Designing a nanobody against a KTSC domain protein

A phenylalanine on a helix is the landmark of this site on a KTSC domain-containing protein from Micrococcales. Around it lie further helical residues, several aromatic side chains on strands, and a few polar loops. The binder is a nanobody of 126 residues, numbered sequentially along the chain rather than by an antibody scheme. All structures and effects on binding described here are computed estimates, and none has been measured.

Target sequence: MEWQPVHGSTRVVAIAYAAEDACIYVEFPSGKRHAYEGCSQTVWEEFSDPSTSKGSYIHTNLNFHPHHPA

Starting nanobody: QVQLVESGGGLVQAGGSLRLSCAVSGRNISSLVVGWFRQAPGKEREFVAGIDLSDGTLYVADSAKGRFTISRDNAKNSVYLQMDSLKPEDTALYYCAAYYDSDNDDYVPASSDIYWGQGTQVTVSS

Structure prediction before any mutation:
Amino acid sequence: MEWQPVHGSTRVVAIAYAAEDACIYVEFPSGKRHAYEGCSQTVWEEFSDPSTSKGSYIHTNLNFHPHHPA
Amino acid sequence: QVQLVESGGGLVQAGGSLRLSCAVSGRNISSLVVGWFRQAPGKEREFVAGIDLSDGTLYVADSAKGRFTISRDNAKNSVYLQMDSLKPEDTALYYCAAYYDSDNDDYVPASSDIYWGQGTQVTVSS
Repeated sequence: MEWQPVHGSTRVVAIAYAAEDACIYVEFPSGKRHAYEGCSQTVWEEFSDPSTSKGSYIHTNLNFHPHHPA
Repeated sequence: QVQLVESGGGLVQAGGSLRLSCAVSGRNISSLVVGWFRQAPGKEREFVAGIDLSDGTLYVADSAKGRFTISRDNAKNSVYLQMDSLKPEDTALYYCAAYYDSDNDDYVPASSDIYWGQGTQVTVSS
């Protein structure tokens, strides 16, 4: 799993994907990290696309997934 | 406290259209984020589209872009999923779900804070 920085977002500073666990990881500006479960490769590709608003995707999709603090 | 009731499902031929409705009742409805999900037998639940009722911000999954449209009617406290150009692969039980948003940038709702509807069946025949 490798973290990548997010540029141009006020909601997210970095993201990562752990394919073996099907988890998307998000780091918020506060330093808080969260893991979203049940995320397929397709979901990761949508989320990580540079044109995707990270805040909007989290609000409208990821927050409905099972998740835990990381 | 929040109740969600889906309607509008049914049997439709491939290429056809359906409009699903999610009727929302409860307090502070304008603060909700509402999403549409679907689940076919033997598959994991899949995100379809979502809308933040506070500002109208929305997202539609890539599998549905160009075919499905999410919208709202504030006077009726309803969220709609307009489904056009339906394919047999769209056959699933469609759910709406909601949670109250927060101004906190790092807010993530607990699972117990998410309200789920019971679902409406969409069946697309070839």

In the starting model, the target's Phe64 is surrounded by the binder's Val33, Phe37, Ala97, Tyr99 and Ile114. The binder's CDR3 loop also reaches across to the target's Arg11, Phe28, Lys32 and His67. Every mutation is in the binder, and each variant is compared with its parent, the best design up to that point.

1. What does Gly50→Val + Tyr59→Glu do in CDR2? The pair is predicted to weaken binding, and the parent stays. Gly50 only grazes the target's Thr60, while Tyr59 rests against the target's Tyr57. The variant has no reliable docked structure, so explanations are tentative: valine may crowd the helix, or glutamate may be a poor substitute for an aromatic ring.

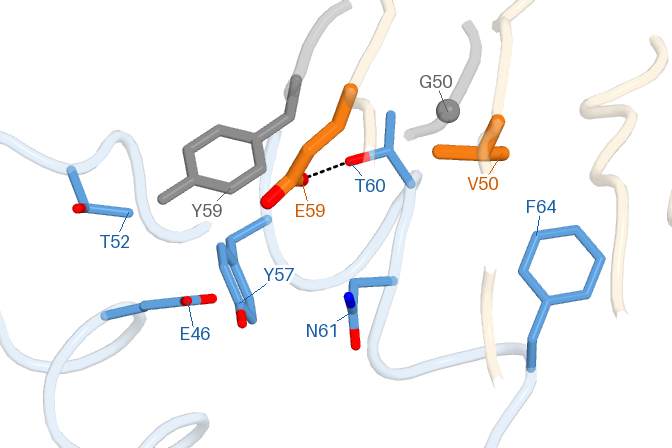
Gly50→Val and Tyr59→Glu near the target's Glu46, Tyr57 and Thr60, with old side chains gray, new ones orange and target residues blue. The close-ups each come from a single predicted structure, whose polar contacts are dashed; only those that persist from model to model count as bonds in the text.

2. How does Asp106→Phe + Ile114→Trp fare in CDR3? This variant is predicted to bind more weakly and is set aside. Asp106 lies against the target's Phe28 and Lys32 and hydrogen-bonds to Ser30 and, through backbone, to Lys32. Ile114 touches the target's Phe64. The variant cannot be placed with confidence; lost polar bonding or added bulk could be responsible.

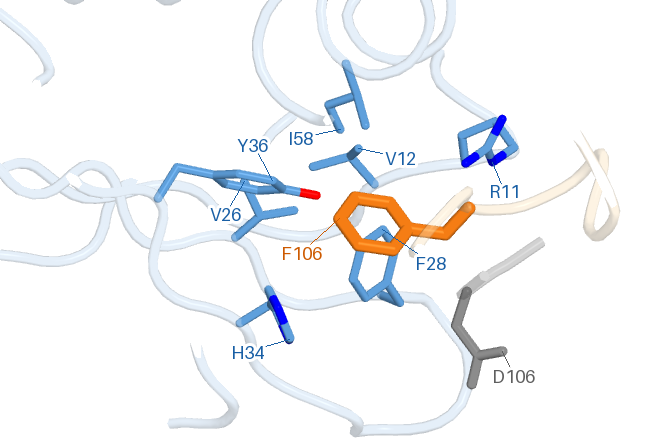
Asp106→Phe, with the variant laid onto the parent's pose, near the target's Arg11, Phe28, His34 and Tyr36.

3. What follows from Asp52→His in CDR2? Predicted binding is essentially unchanged, so the parent is retained. The aspartate's hydrogen bond to the target's His59 gives way to packing against that ring. Elsewhere, the binder's Asp105 trades a backbone hydrogen bond to the target's Arg11 for a salt bridge. These exchanges may roughly cancel.

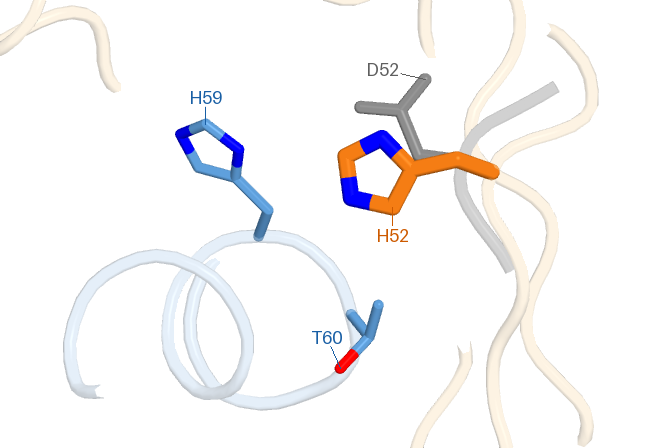
Asp52→His beside the target's His59 and Thr60.

4. What about Tyr59→Phe + Asp101→Tyr, in CDR2 and CDR3? Together they are predicted to strengthen binding, and the variant becomes the parent. Phe59 keeps the contact with the target's Tyr57 and adds Thr52. Tyr101 packs against the target's His59 where aspartate made a hydrogen bond, and the binder's Val33 and Tyr99 now touch His59 too. The binder's Asp106 swaps its backbone bond to the target's Lys32 for a salt bridge, while Asp105 loses contacts with the target's Arg11. Broader packing plausibly helps, though this comparison cannot divide the credit.

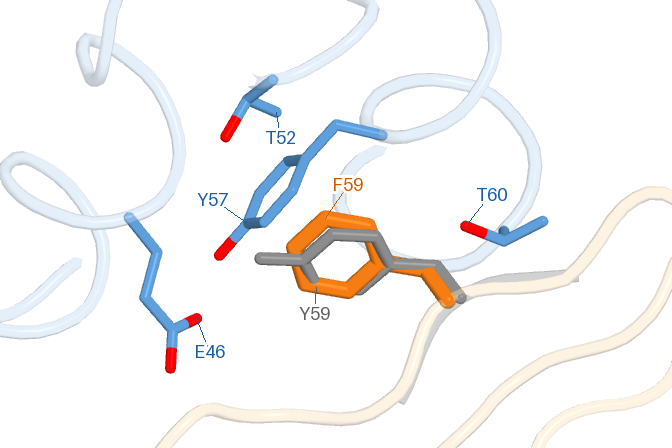
Tyr59→Phe among the target's Glu46, Thr52, Tyr57 and Thr60.

5. How does the complex respond to Ala97→Leu + Asp106→Met in CDR3? The mutations are predicted to destabilize it and are dropped. No dependable pose emerges. Ala97 already touches the target's Phe64, so leucine may not fit, and methionine cannot reproduce the salt bridge from Asp106 to the target's Lys32. Either could matter.

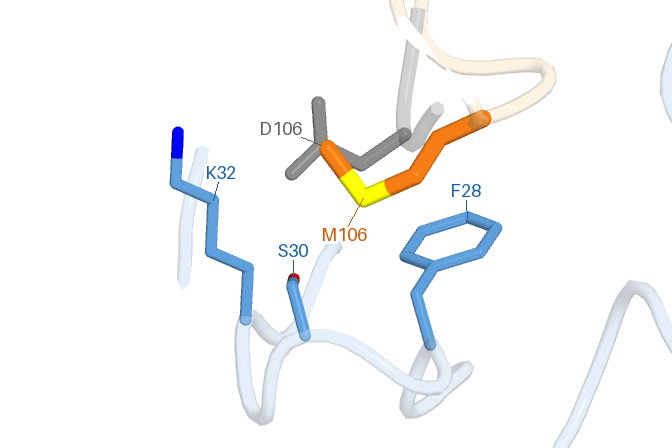
Asp106→Met near the target's Phe28, Ser30 and Lys32.

6. What comes of Asp52→Gln + Asn104→Tyr, in CDR2 and CDR3? The variant is predicted to bind more tightly and takes over as parent. Gln52 only brushes the target's His59, to which aspartate was hydrogen-bonded, and Tyr104 only brushes the target's Arg11, with which asparagine made a backbone bond. The binder's Val33 and Tyr99 also stop packing against His59. The contacts do not explain this gain.

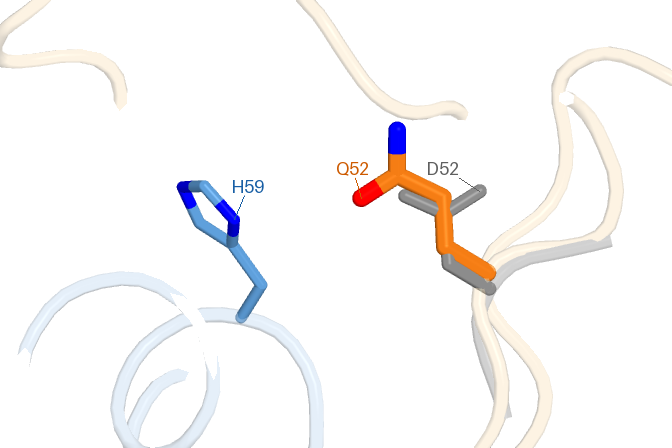
Asp52→Gln beside the target's His59.

7. What happens when Tyr99→Phe + Tyr101→Phe removes two CDR3 hydroxyls? Predicted binding weakens sharply, and both tyrosines stay. In the parent, Tyr99 hydrogen-bonds to the target's Asn63 and His59 backbone while packing against Asn63 and Phe64. Tyr101 touches His59 and now bonds to the target's Arg11. The variant's placement is uncertain, but since both rings remain, the loss suggests that at least one hydroxyl matters.

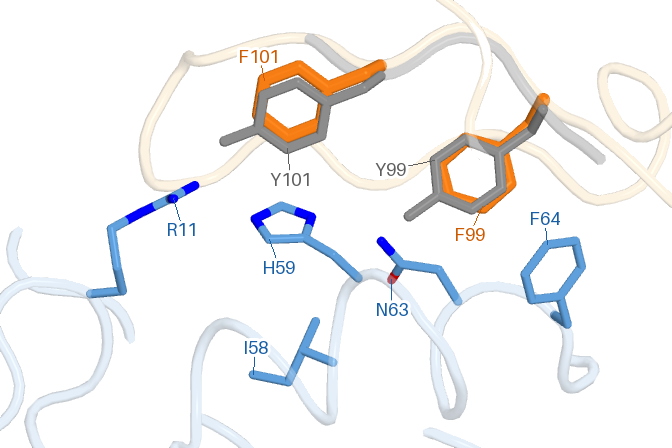
Tyr99→Phe and Tyr101→Phe near the target's Arg11, His59, Asn63 and Phe64.

8. What is the effect of Phe59→Tyr, a return to the starting CDR2 residue? It is predicted to weaken binding, so phenylalanine remains. Phe59 packs against the target's Glu46, Thr52 and Tyr57, whereas tyrosine keeps only Tyr57. This single mutation isolates a preference at position 59, perhaps because a ring without a hydroxyl settles more closely against this patch.

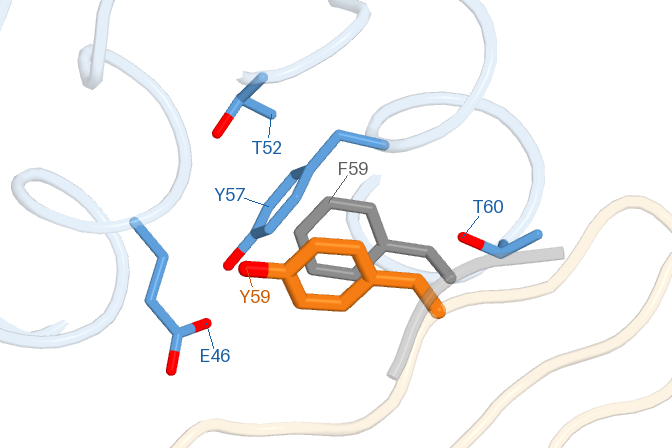
Phe59→Tyr among the target's Glu46, Thr52, Tyr57 and Thr60.

9. Where does Val33→Thr + Tyr99→Ile, in CDR1 and CDR3, lead? It is predicted to destabilize the complex greatly and is not kept. The model finds no convincing arrangement. Threonine puts a polar group where Val33 meets the target's Thr60 and Phe64, and isoleucine has neither the reach nor the hydrogen-bonding hydroxyl of Tyr99. Their separate costs are unknown.

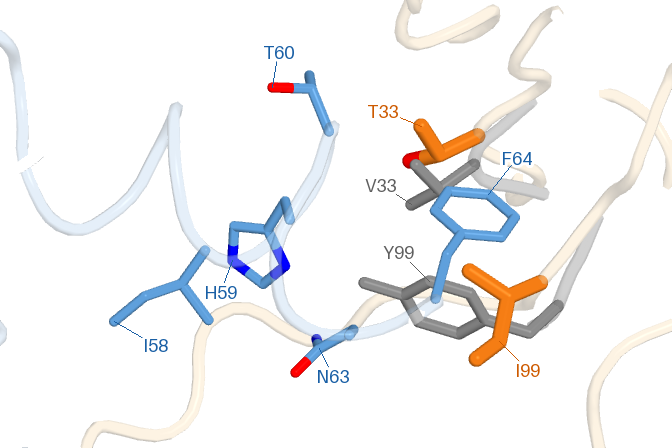
Val33→Thr and Tyr99→Ile near the target's His59, Thr60, Asn63 and Phe64.

10. What does Gly35→Ser do in CDR1? It is predicted to strengthen binding greatly, and this variant is the new parent. Glycine hardly reaches the target's Phe64, but serine packs against it and hydrogen-bonds to the backbone of the target's Thr60. A small polar side chain seems to fill a gap and find a partner there, outweighing the loss of a salt bridge between the binder's Asp105 and the target's Arg11.

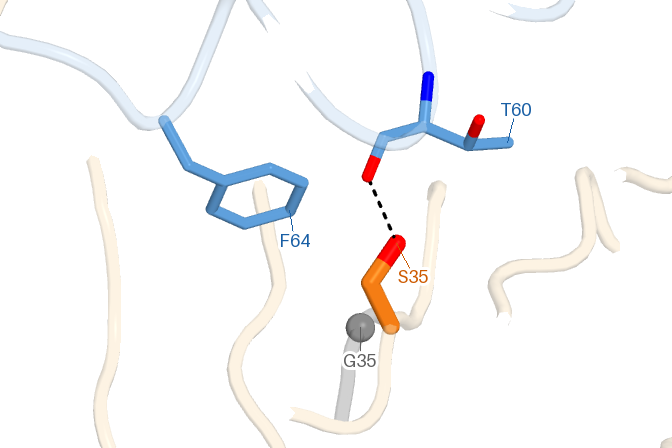
Gly35→Ser beside the target's Thr60 and Phe64.

11. How does Ile114→Val in CDR3 compare? Predicted binding stays about level, and isoleucine is retained. Both side chains pack against the target's Phe64, so the extra carbon of isoleucine appears to add little.

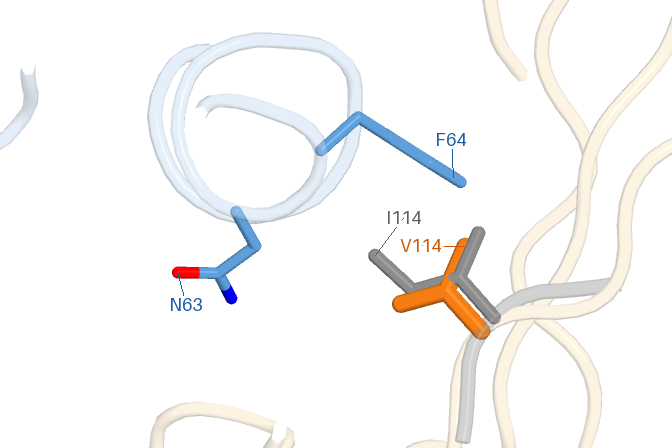
Ile114→Val near the target's Asn63 and Phe64.

12. What results from Tyr101→Asn + Pro109→Ser in CDR3? The variant is predicted to bind much more weakly and is discarded. Asn101 loses the hydrogen bond to the target's Arg11 and scarcely reaches His59. Ser109 keeps neither proline's packing against the target's Asn63 nor its backbone bond to His67. The binder's Val108 also leaves the target's Tyr36 and His67, and Asp106 loses its salt bridge. New contacts, from the binder's Tyr107 to Arg11 and Phe59 to Thr60, apparently do not compensate. The loop may have shifted, as proline normally restrains a backbone, but neither mutation is isolated.

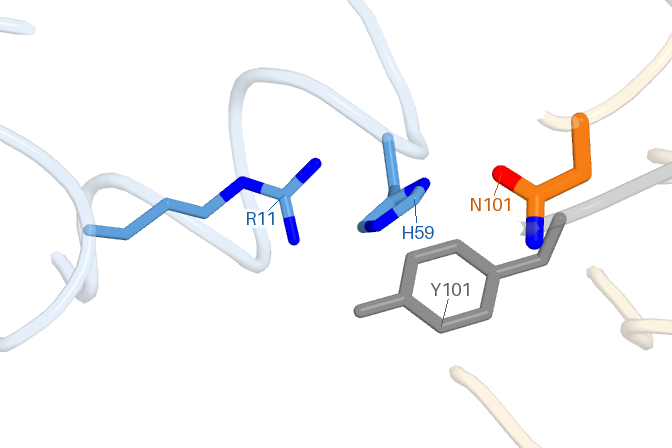
Tyr101→Asn near the target's Arg11 and His59.

13. What changes with Asp103→Gly + Asp105→Ser in CDR3? Binding is predicted to be much the same, and the parent stands. Asp103 grazes the target's Arg11, Asp105 grazes Thr10, Arg11, Phe28 and Pro29, and neither replacement holds a steady contact. The binder's Gln52 gains a hydrogen bond to the target's His59, while Tyr101 loses its bond to Arg11 and Asp106 its salt bridge to Lys32. The two aspartates look peripheral.

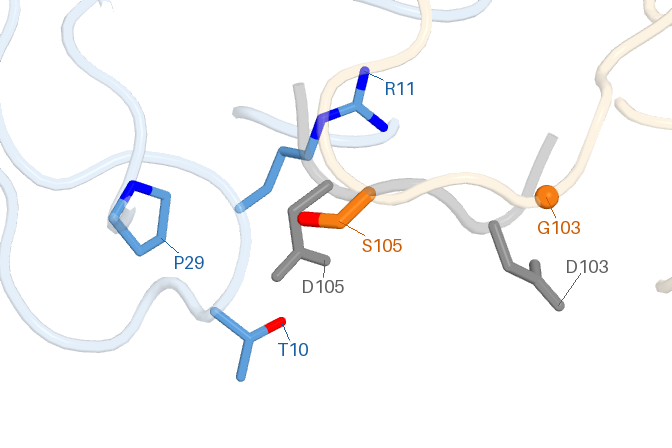
Asp103→Gly and Asp105→Ser near the target's Thr10, Arg11 and Pro29.

14. How does Tyr99→Asp fare in CDR3? A large weakening of binding is predicted, so tyrosine stays. Aspartate still touches the target's Phe64 but gives up both packing and hydrogen bonds with His59 and Asn63. It is probably too short to span these residues, and its charge is poorly suited to the face of Phe64. Here the loss belongs to position 99 alone.

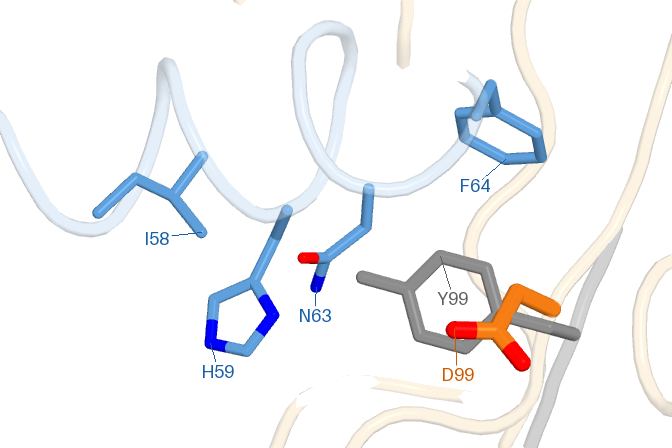
Tyr99→Asp near the target's His59, Asn63 and Phe64.

15. What does Gly50→Arg bring to CDR2? It is predicted to destabilize the complex severely and is not adopted. Glycine lies just within reach of the target's Thr60, and with arginine no trustworthy pose is found. A long, charged side chain may have nowhere to go.

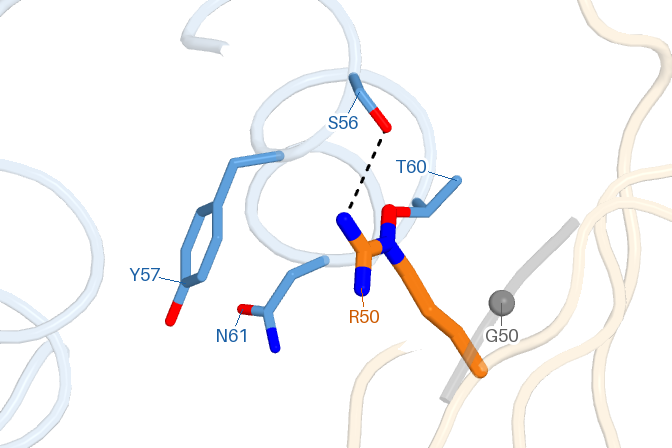
Gly50→Arg near the target's Ser56, Tyr57, Thr60 and Asn61.

16. And what of Gly50→Ser, at the same position? Much weaker binding is predicted, and glycine remains. Serine does pack against the target's Thr60, but the binder's Val33 loses Thr60 and Phe64, and its Phe59 loses the target's Glu46. Even a small side chain may push the helix away from its other partners, which would also fit the valine and arginine variants.

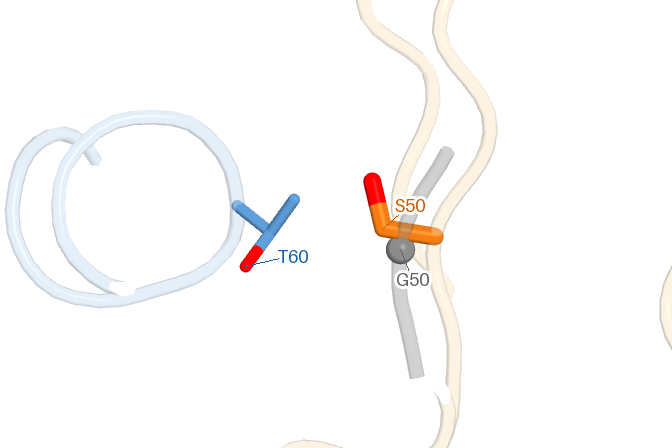
Gly50→Ser beside the target's Thr60.

17. What is the result of Tyr101→His in CDR3? The predicted stability of the complex barely moves, so the parent is kept. Histidine preserves packing against the target's His59 but not the hydrogen bond to Arg11. Meanwhile, the binder's Gln52 bonds to His59 and Asp105 forms a salt bridge with Arg11. The hydroxyl at 101 thus seems replaceable, hinting that Tyr99 mattered more in the double phenylalanine variant.

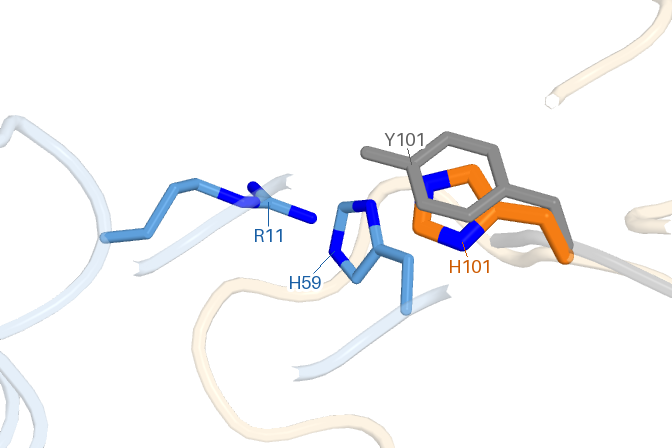
Tyr101→His near the target's Arg11 and His59.

18. What happens with Val33→Leu + Ile51→Thr, in CDR1 and CDR2? The pair is predicted to weaken binding considerably and is not carried forward. Leu33 adds the target's His59 to valine's contacts with Thr60 and Phe64, while either residue at 51 only skims Thr60. The binder's Asp105 gains a salt bridge to the target's Arg11, but three pairings disappear: the binder's Phe59, Tyr101 and Val108 lose their links to the target's Glu46, Arg11 and Tyr36, respectively. Leucine may shift the fit, or threonine may unsettle CDR2.

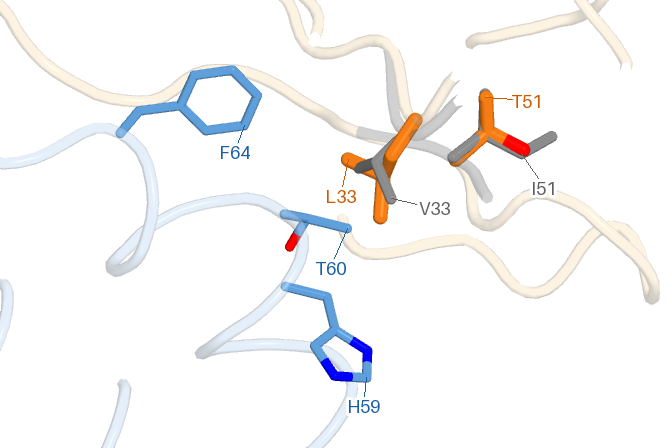
Val33→Leu and Ile51→Thr near the target's His59, Thr60 and Phe64.

The best design overall is variant 10, which carries Gly35→Ser + Asp52→Gln + Tyr59→Phe + Asp101→Tyr + Asn104→Tyr. It is predicted to bind far more tightly than the starting nanobody, and its interface is modelled with confidence.

Final nanobody: QVQLVESGGGLVQAGGSLRLSCAVSGRNISSLVVSWFRQAPGKEREFVAGIQLSDGTLFVADSAKGRFTISRDNAKNSVYLQMDSLKPEDTALYYCAAYYYSDYDDYVPASSDIYWGQGTQVTVSS

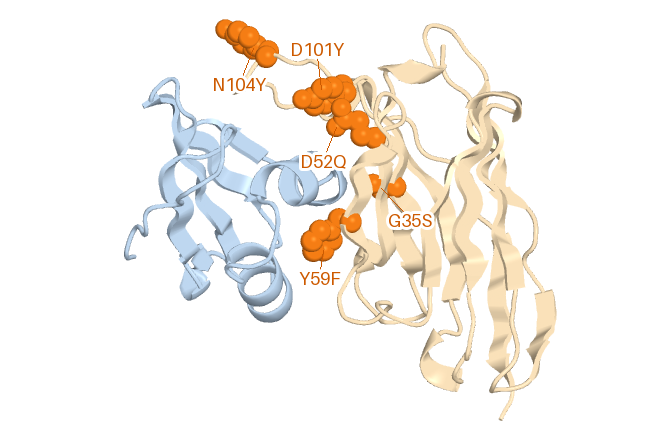
The final complex, with the target pale blue, the binder pale orange and the side chains that differ from the start as orange spheres.

What does this target want from a binder? The predictions favor a close fit around its helical His59, Thr60, Asn63 and Phe64. In the binder, Val33, Phe37, Ala97, Trp116 and an isoleucine or valine at 114 give Phe64 hydrophobic surroundings. The clearest preferences are serine at 35, small enough to fit and able to bond to the helix backbone; glycine at 50, leaving room for the target's Thr60; and tyrosine at 99, combining packing with hydrogen bonds. Phenylalanine is favored over tyrosine at 59, facing the target's Thr52 and Tyr57, while either tyrosine or histidine at 101 supplies a ring against the target's His59.

Beyond the helix, the favored design keeps Asp106 by the target's Ser30 and Lys32, Val108 against its aromatic strand residues, and Pro109 by its Asn63 and His67, although none of these was mutated alone. Gln52 and Tyr104 are supported only as a pair, and the charges at 103 and 105 appear dispensable. The predictions argue against adding a side chain at 50 or shortening the one at 99 and, more tentatively, against extra bulk at 33, 97 or 114, hydrophobic residues at 106, and removing the proline at 109.